Side-Chain Replacements in a Nanobody Facing a Putative Flavodoxin from Amygdalobacter

The binder covers a surface formed mainly by two helices of the target and the loops beside them. Much of this surface is acidic, but a small apolar patch of methionine and alanine lies on the longer stretch of helix. The target is a putative flavodoxin from Amygdalobacter, and the binder is a nanobody, a single antibody domain that uses three loops (CDR1 to CDR3) for recognition. Structures and binding effects alike are computed; nothing here was measured in the laboratory.

Target sequence: MKVSVAYYSETGNTQELADMLTAALQTEGAEVYETAVSDVDSSEFLDSDLLVFATPATGTEEIDQIEMQAFIDDIASQLSGRKVFLCGTFGWGDGEYMQAWQEAMADLGCQFAHEPFTCLESPDDEAEDKLAEIAKELFRSI
Starting binder sequence: DVQLQASGGGSVQAGGSLRLSCVASQNVLSKGLPGWYRQVPGSQRERVALIGSKLTLYAGSVEGRFTISRDNAKNSIYLQMNNLKPEDSAVYYCRAYRNGDYWGQGTQVTVSS

In silico complex, binder last:
């Protein structure tokens, strides 16, 4: 299984989450292309069995509009039918932005390989355990 | 104020070993995915090894040769580097994420052929 992971991170919380997911996926035997969204090669990103987008909440119901959303807009015509997993972090609230984001990605034709994952601020041991389980489930479903 | 102090670098012949240490002034290495990065002049820092409670992540170029470990009682992480190659020459930095991004000052590793 080949997985692409693009993350946007301001404080490092979401980068740490992406690193944990990458470690979990590699433990299951996946080949992972992990990158900050600002450094992404779109052709390499799209050349995978699973596309992962990781970004923190921006405001109450949004994701980063400058880098992550711009990247999604740039590749939107190539997302129909693609297997996607969404994850991220939030600073307050309950991760409400994820529902709106999942709906927007579904409107682009994405097929979700798993329910999205969010955690409050820096991922902890509980987040690590959950991501390890999610990686196993993703590997079985692709 | 969080400070990370990296040490243990030095000069060694190819095939040799070194052990790096990183000590934190506060308990920031016991959770998340702290670890080691390295930088060669003119390049960006690259991820070398990260350690969590159950997961580890190694760069492909060091897997099988490097081992990361953690001692929570000492607020420390370590990098055991075996079978060193000239390509491993770099400044090695430890890093922690704890609602912020903290970097050590770096320790130089130089491997001669």
């Amino acid at each position: 299984m080949k997985v692409s992971v693009a993350y946007y991170s301001e404080t490092g919380n979401t980068q740490e989450l992406a690193d944990m997911l990458t470690a979990a996926l590699q433990t299951e035997g996946a080949e992972v292309y992990e990158t900050a969204v600002s450094d992404v090669d779109s052709s390499e990103f799209l050349d995978s069995d699973l596309l992962v987008f990781a970004t923190p909440a921006t405001g109450t119901e949004e994701i980063d509009q400058i880098e992550m959303q711009a990247f999604i807009d740039d590749i939107a015509s190539q997302l129909s039918g693609r297997k996607v997993f969404l994850c991220g972090t939030f600073g307050w609230g309950d991760g409400e932005y994820m529902q709106a984001w999942q709906e927007a990605m579904a409107d682009l034709g994405c097929q979700f390989a798993h329910e999205p994952f969010t955690c409050l601020e820096s991922p902890d041991d509980e987040a690590e355990d959950k991501l390890a389980e999610i990686a196993k489930e993703l590997f079985r479903s692709i | 104020d969080v400070q990370l102090q990296a040490s243990g670098g030095g000069s060694v012949q190819a095939g040799g070993s070194l052990r790096l240490s990183c000590v934190a002034s506060q308990n920031v290495l016991s959770k998340g995915l702290p670890g080691w990065y390295r930088q060669v002049p003119g390049s960006q820092r690259e991820r070398v090894a990260l350690i969590g409670s159950k997961l580890t992540l190694y760069a492909g170029s060091v897997e099988g040769r490097f081992t990361i470990s953690r001692d929570n009682a000492k607020n420390s992480i370590y990098l055991q580097m075996n079978n060193l190659k000239p390509e491993d020459s770099a400044v090695y930095y430890c890093r922690a994420y704890r609602n912020g991004d903290y970097w050590g000052q770096g320790t130089q590793v130089t491997v001669s052929s």

Residues are numbered sequentially along each chain, not by an antibody scheme. In the starting model, binder Leu33, Leu50, Leu55 and Leu57 supply apolar contacts. Binder Arg47 forms salt bridges with target Asp19 and Glu34, and binder Lys54 forms one with target Asp129. Binder Ser53 hydrogen-bonds to target Asp125 and, through its backbone, to target Glu128. This design is the first current lead.

Mutant 1. The replacements are Leu33 to Val in CDR1 and Tyr97 to Phe in CDR3. Leu33 lies against target Glu16, Asp19 and Met20, with a backbone hydrogen bond to Glu16; Tyr97 rests on target Gly12 and Glu16. Together the replacements seem to diminish predicted affinity strongly, and the current lead is kept. The model no longer places the binder reliably, so new contacts cannot be read. Valine's smaller side chain may fill the site less well, but the pair does not show which change matters.

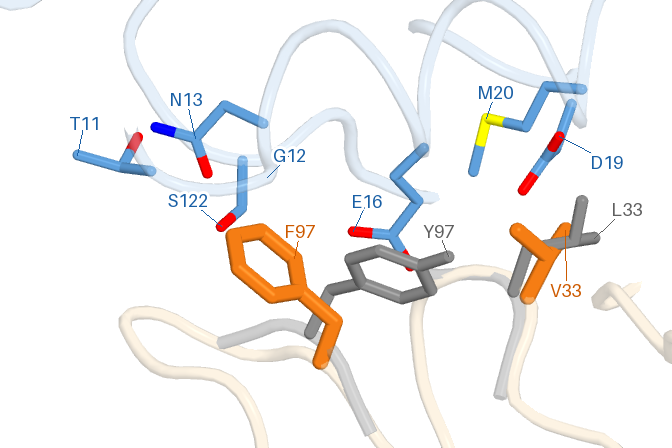
Close-up of Leu33 to Val and Tyr97 to Phe, with the old side chains in gray, the new ones in orange and target residues, including Gly12, Glu16, Asp19 and Met20, in blue. In every panel, a dashed line is a polar contact in that particular model; the text follows the consensus of the predictions, so the two can differ.

Mutant 2. The replacement is Arg95 to Glu in CDR3, where the arginine only grazes target Gln15. In this variant, the predicted bond with the target is much weaker than in the current lead, which is retained. Glu95 makes no lasting contact. Ser53 exchanges its hydrogen bond to Asp125 for a further one to Glu128, and Tyr97 leaves Gly12 for Ser122. A negative charge facing an acidic surface is a likely cause.

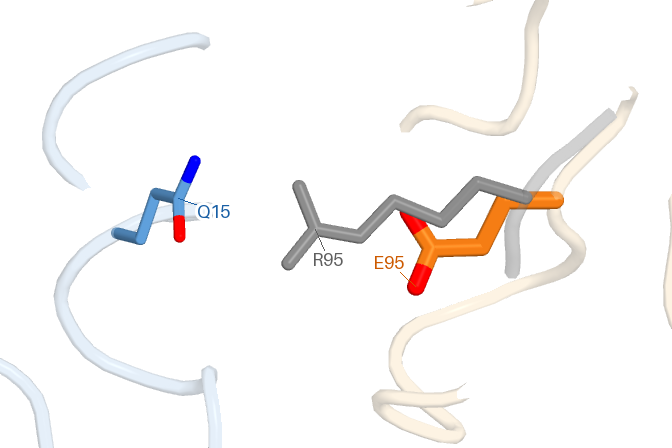
Close-up of Arg95 to Glu, with target Gln15 drawn.

Mutant 3. The replacement is Gly100 to Thr in CDR3; the glycine has no lasting contact with the target. The predicted effect on binding, judged against the current lead, is about neutral, and the lead is not changed. Thr100 also stays clear of the target. Elsewhere, Arg95 gains a salt bridge with target Glu16, and Tyr97 gains hydrogen bonds to Thr11, one of them to its backbone. The contacts do not explain why these additions bring no predicted benefit.

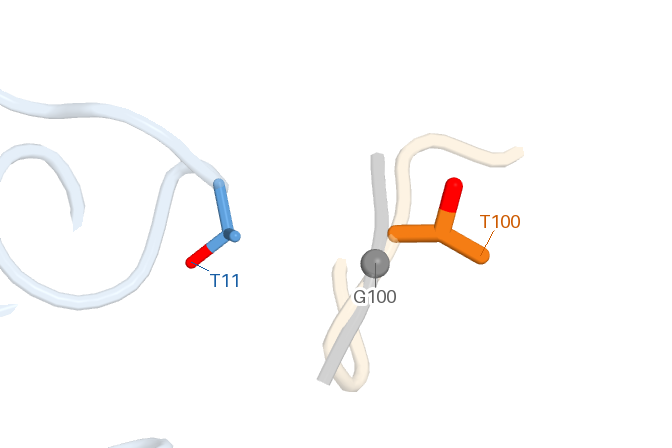
Close-up of Gly100 to Thr, with target Thr11 drawn.

Mutant 4. The replacement is Arg95 to Thr, at the CDR3 position that grazes target Gln15. It seems to diminish predicted affinity, and the current lead stands. Thr95 has no lasting contact, and Ser53 again trades its bond to Asp125 for another to Glu128. Threonine is neutral, so the loss of arginine's positive charge near acidic residues may be enough to weaken the predicted interaction.

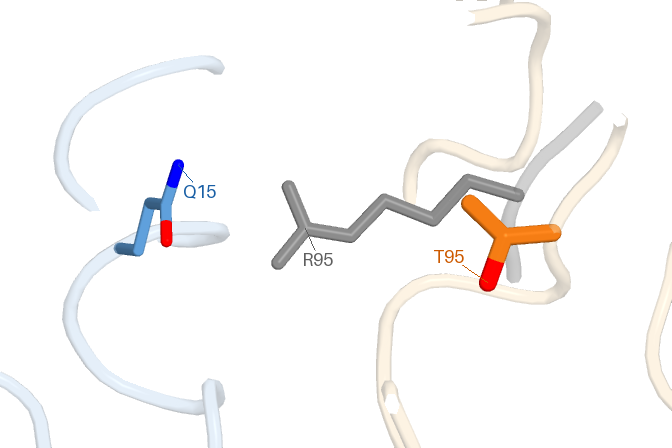
Close-up of Arg95 to Thr, with target Gln15 drawn.

Mutant 5. The replacement is Leu33 to Lys in CDR1, where leucine covers Glu16, Asp19 and Met20 of the target. In this variant, the bond with the target is predicted to be much weaker than in the current lead, which remains in place. No dependable binding arrangement emerges from the model. Lysine could in principle attract the nearby acids, but the result suggests that leucine's apolar character matters more here.

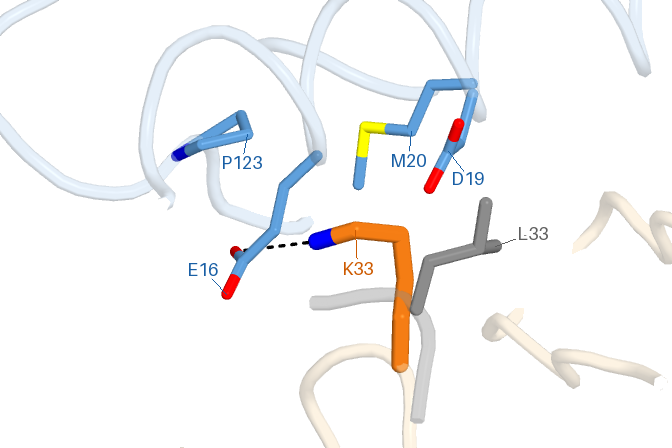
Close-up of Leu33 to Lys, with target Glu16, Asp19, Met20 and Pro123 drawn.

Mutant 6. The replacements are Tyr97 to Lys and Asn99 to Gly, both in CDR3. Tyr97 rests on target Gly12 and Glu16, while Asn99 hydrogen-bonds through its backbone to target Ser122. The predicted effect on binding, judged against the current lead, is a large reduction, so the lead is unchanged. Lys97 keeps only Glu16, and Gly99 has no lasting contact. Leu33 loses its backbone bond to Glu16, and Ser53 shifts its bond from Asp125 to Glu128. The loss of tyrosine's aromatic surface may contribute, though the two changes cannot be separated.

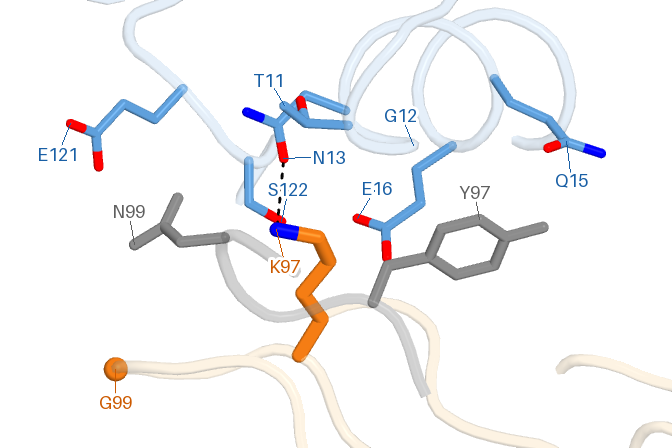
Close-up of Tyr97 to Lys and Asn99 to Gly, with target residues including Gly12, Glu16 and Ser122 drawn.

Mutant 7. The replacements are Gly32 to Ala in CDR1 and Leu57 to Ile in CDR2. Gly32 lightly touches target Glu16, Met20, Pro123 and Glu128; Leu57 sits against target Thr22 and Ala23. The pair seems to diminish predicted affinity strongly, and the current lead is kept. The binder's placement becomes uncertain. Both changes are chemically mild, and the model does not reveal which one is responsible.

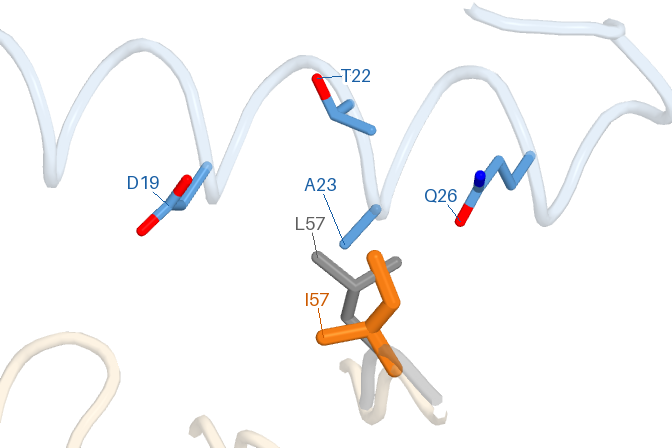
Close-up of Leu57 to Ile, with target Asp19, Thr22, Ala23 and Gln26 drawn.

Mutant 8. The replacement is Gly32 to Tyr, at the CDR1 position that lightly touches target Glu16, Met20, Pro123 and Glu128. In this variant, the predicted bond with the target is much weaker than in the current lead, which is retained. The model offers no trustworthy placement. A large ring where glycine has no side chain probably demands more room than the interface allows.

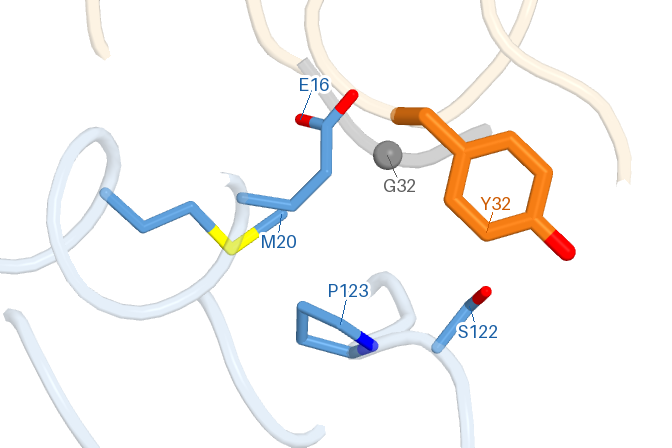
Close-up of Gly32 to Tyr, with target Glu16, Met20, Ser122 and Pro123 drawn.

Mutant 9. The replacement is Leu57 to Ser in CDR2, where leucine lies against target Thr22 and Ala23. The predicted effect on binding, judged against the current lead, is a large reduction, and the lead does not change. Again the complex cannot be placed with confidence. Serine is smaller and polar, so it probably cannot replace leucine's apolar contact with Ala23.

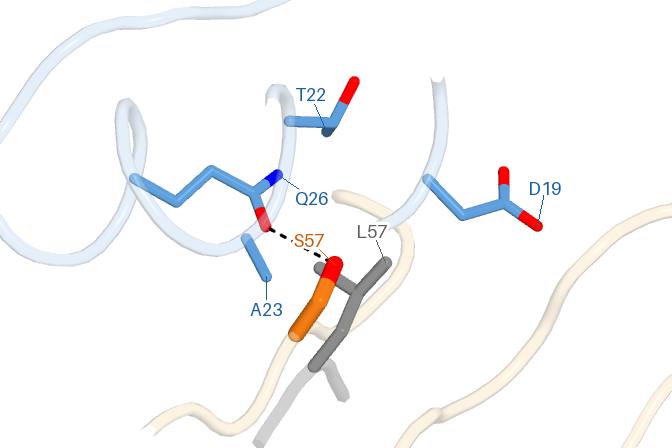
Close-up of Leu57 to Ser, with target Asp19, Thr22, Ala23 and Gln26 drawn.

Mutant 10. The replacement is Gly52 to Tyr in CDR2; the glycine makes slight contact with target Glu128. It seems to diminish predicted affinity strongly, and the current lead stands. Yet Tyr52 covers Met20, Ala23 and Glu128, so more contact does not mean stronger predicted binding. The ring's bulk may disturb a close fit.

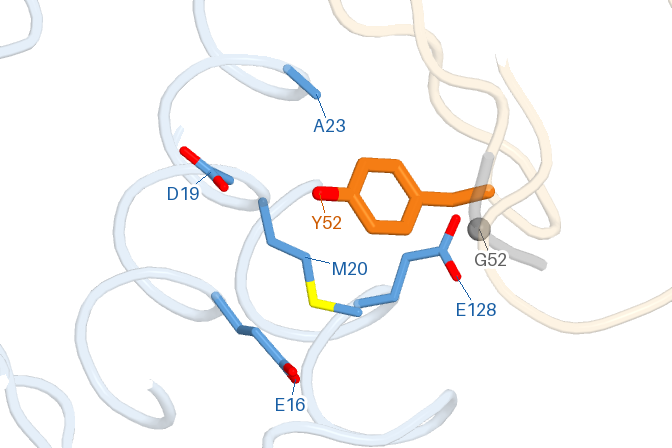
Close-up of Gly52 to Tyr, with target Glu16, Asp19, Met20, Ala23 and Glu128 drawn.

Mutant 11. The replacement is Arg95 to Tyr in CDR3, where arginine grazes target Gln15. In this variant, the bond with the target is predicted to be much weaker than in the current lead, which remains in place. Tyr95 has no lasting contact. Tyr97 gains contact with Thr11 and a hydrogen bond to its backbone, while Ser53 trades Asp125 for Glu128. As with the other replacements here, the loss of positive charge is a plausible cause.

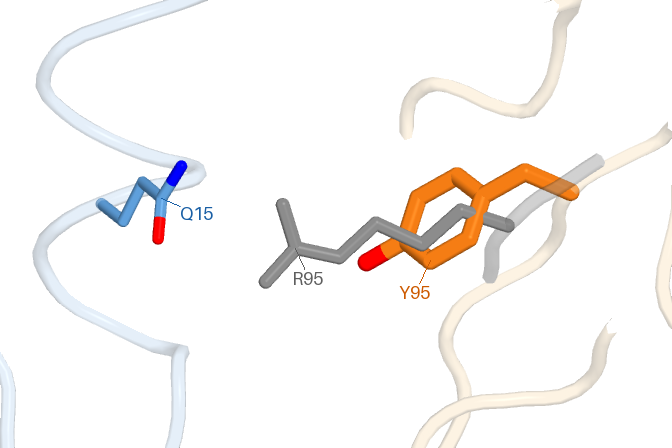
Close-up of Arg95 to Tyr, with target Gln15 drawn.

Mutant 12. The replacement is Leu33 to Asn in CDR1, where leucine covers target Glu16, Asp19 and Met20. The predicted effect on binding, judged against the current lead, is a large reduction, so the lead is kept. The model finds no reliable placement. Asparagine is polar and probably a poor partner for Met20.

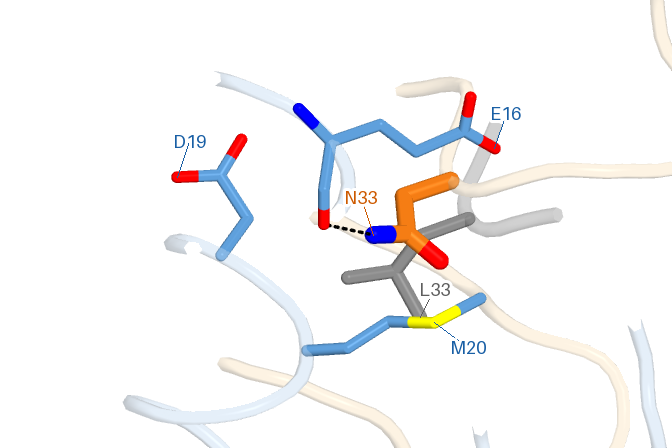
Close-up of Leu33 to Asn, with target Glu16, Asp19 and Met20 drawn.

Mutant 13. The replacements are Lys31 to Ser in CDR1 and Tyr97 to Leu in CDR3. Lys31 grazes target Asp125, and Tyr97 rests on target Gly12 and Glu16. Together they seem to enhance predicted affinity, and this mutant becomes the current lead. Ser31 still grazes Asp125, and Leu97 keeps both of tyrosine's contacts. The side chain of Arg98 gains a hydrogen bond to the backbone of target Pro123, which may help. The separate contributions of the two replacements remain unknown.

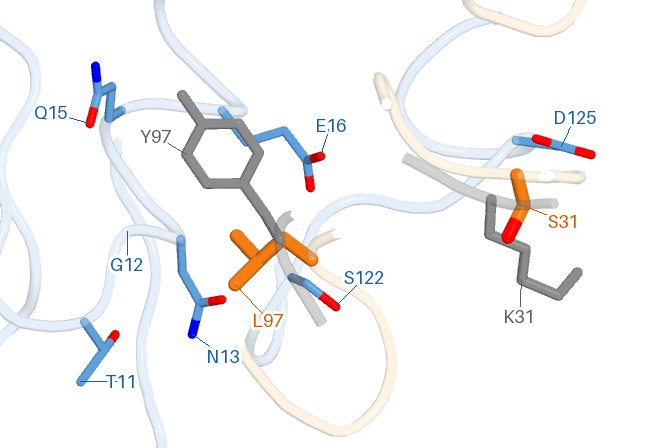
Close-up of Tyr97 to Leu and Lys31 to Ser, with target residues including Gly12, Glu16, Ser122 and Asp125 drawn.

Mutant 14. The replacement is Gly52 to Ala in CDR2, made on the new lead; the glycine slightly touches target Glu128. In this variant, the predicted bond with the target is much weaker than in the current lead, which is retained. Ala52 grazes Met20 and Glu128. Arg47 loses its packing against Asp19, Leu97 its contact with Glu16, and Arg98 its bond to Pro123. Even a methyl group may be too large here.

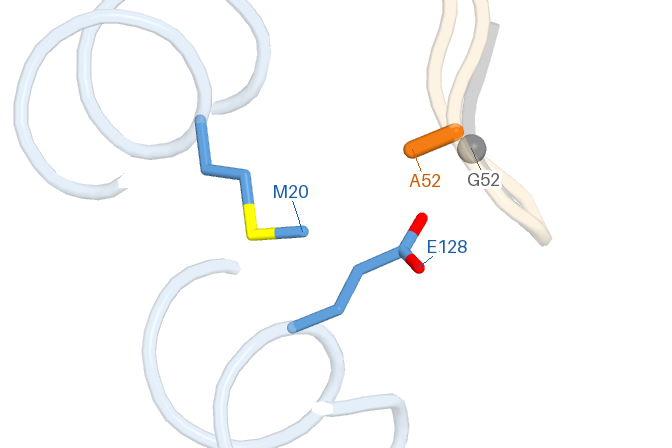
Close-up of Gly52 to Ala, with target Met20 and Glu128 drawn.

Mutant 15. The replacement is Leu33 to Phe in CDR1, where leucine covers target Glu16, Asp19 and Met20 and hydrogen-bonds through its backbone to Glu16. The predicted effect on binding, judged against the current lead, is an improvement, and this mutant becomes the lead. Phe33 keeps all these contacts and adds Ala23. Leu97 gains contact with Asn13 and a backbone hydrogen bond to Ser122. Phenylalanine's larger apolar surface probably suits the Met20 and Ala23 patch.

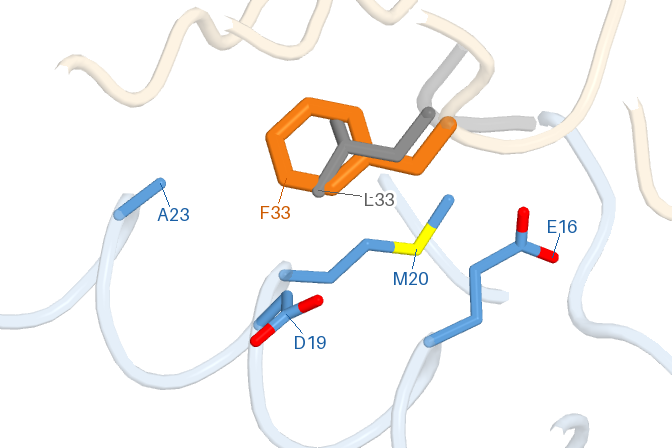
Close-up of Leu33 to Phe, with target Glu16, Asp19, Met20 and Ala23 drawn.

The best design overall is this last mutant, which carries Ser31, Phe33 and Leu97. Its predicted binding is far stronger than that of the starting design, and its modelled interface is confident.

Final binder sequence: DVQLQASGGGSVQAGGSLRLSCVASQNVLSSGFPGWYRQVPGSQRERVALIGSKLTLYAGSVEGRFTISRDNAKNSIYLQMNNLKPEDSAVYYCRALRNGDYWGQGTQVTVSS

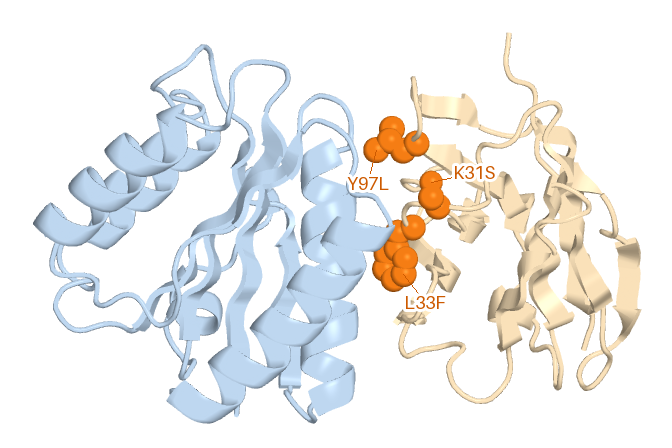
The whole final complex, with the target in pale blue, the binder in pale orange and the side chains that differ from the start as orange spheres.

For this target, the predictions favor a large apolar side chain at binder position 33, set against Met20 and Ala23. Phenylalanine surpasses leucine there, while lysine and asparagine fail; valine was tried only alongside another change. Position 57 favors leucine over serine, with isoleucine unresolved for the same reason. Position 97 accepts leucine in the best design, but its benefit cannot be separated from that of Ser31.

Position 52 favors glycine, since both alanine and tyrosine are predicted to be costly. Glycine also seems preferable to tyrosine at position 32, whereas alanine there was never tested alone. Arginine is favored at position 95 even though it barely meets the target: glutamate, threonine and tyrosine all weaken predicted binding. In the final model, Arg47 and Lys54 pair with acidic target residues and Ser53 bonds to Asp125, so keeping them is sensible, though none was varied. What the predictions advise against is bulk at the tight glycine position 52, polar groups facing the apolar patch, and the loss of positive charge at position 95.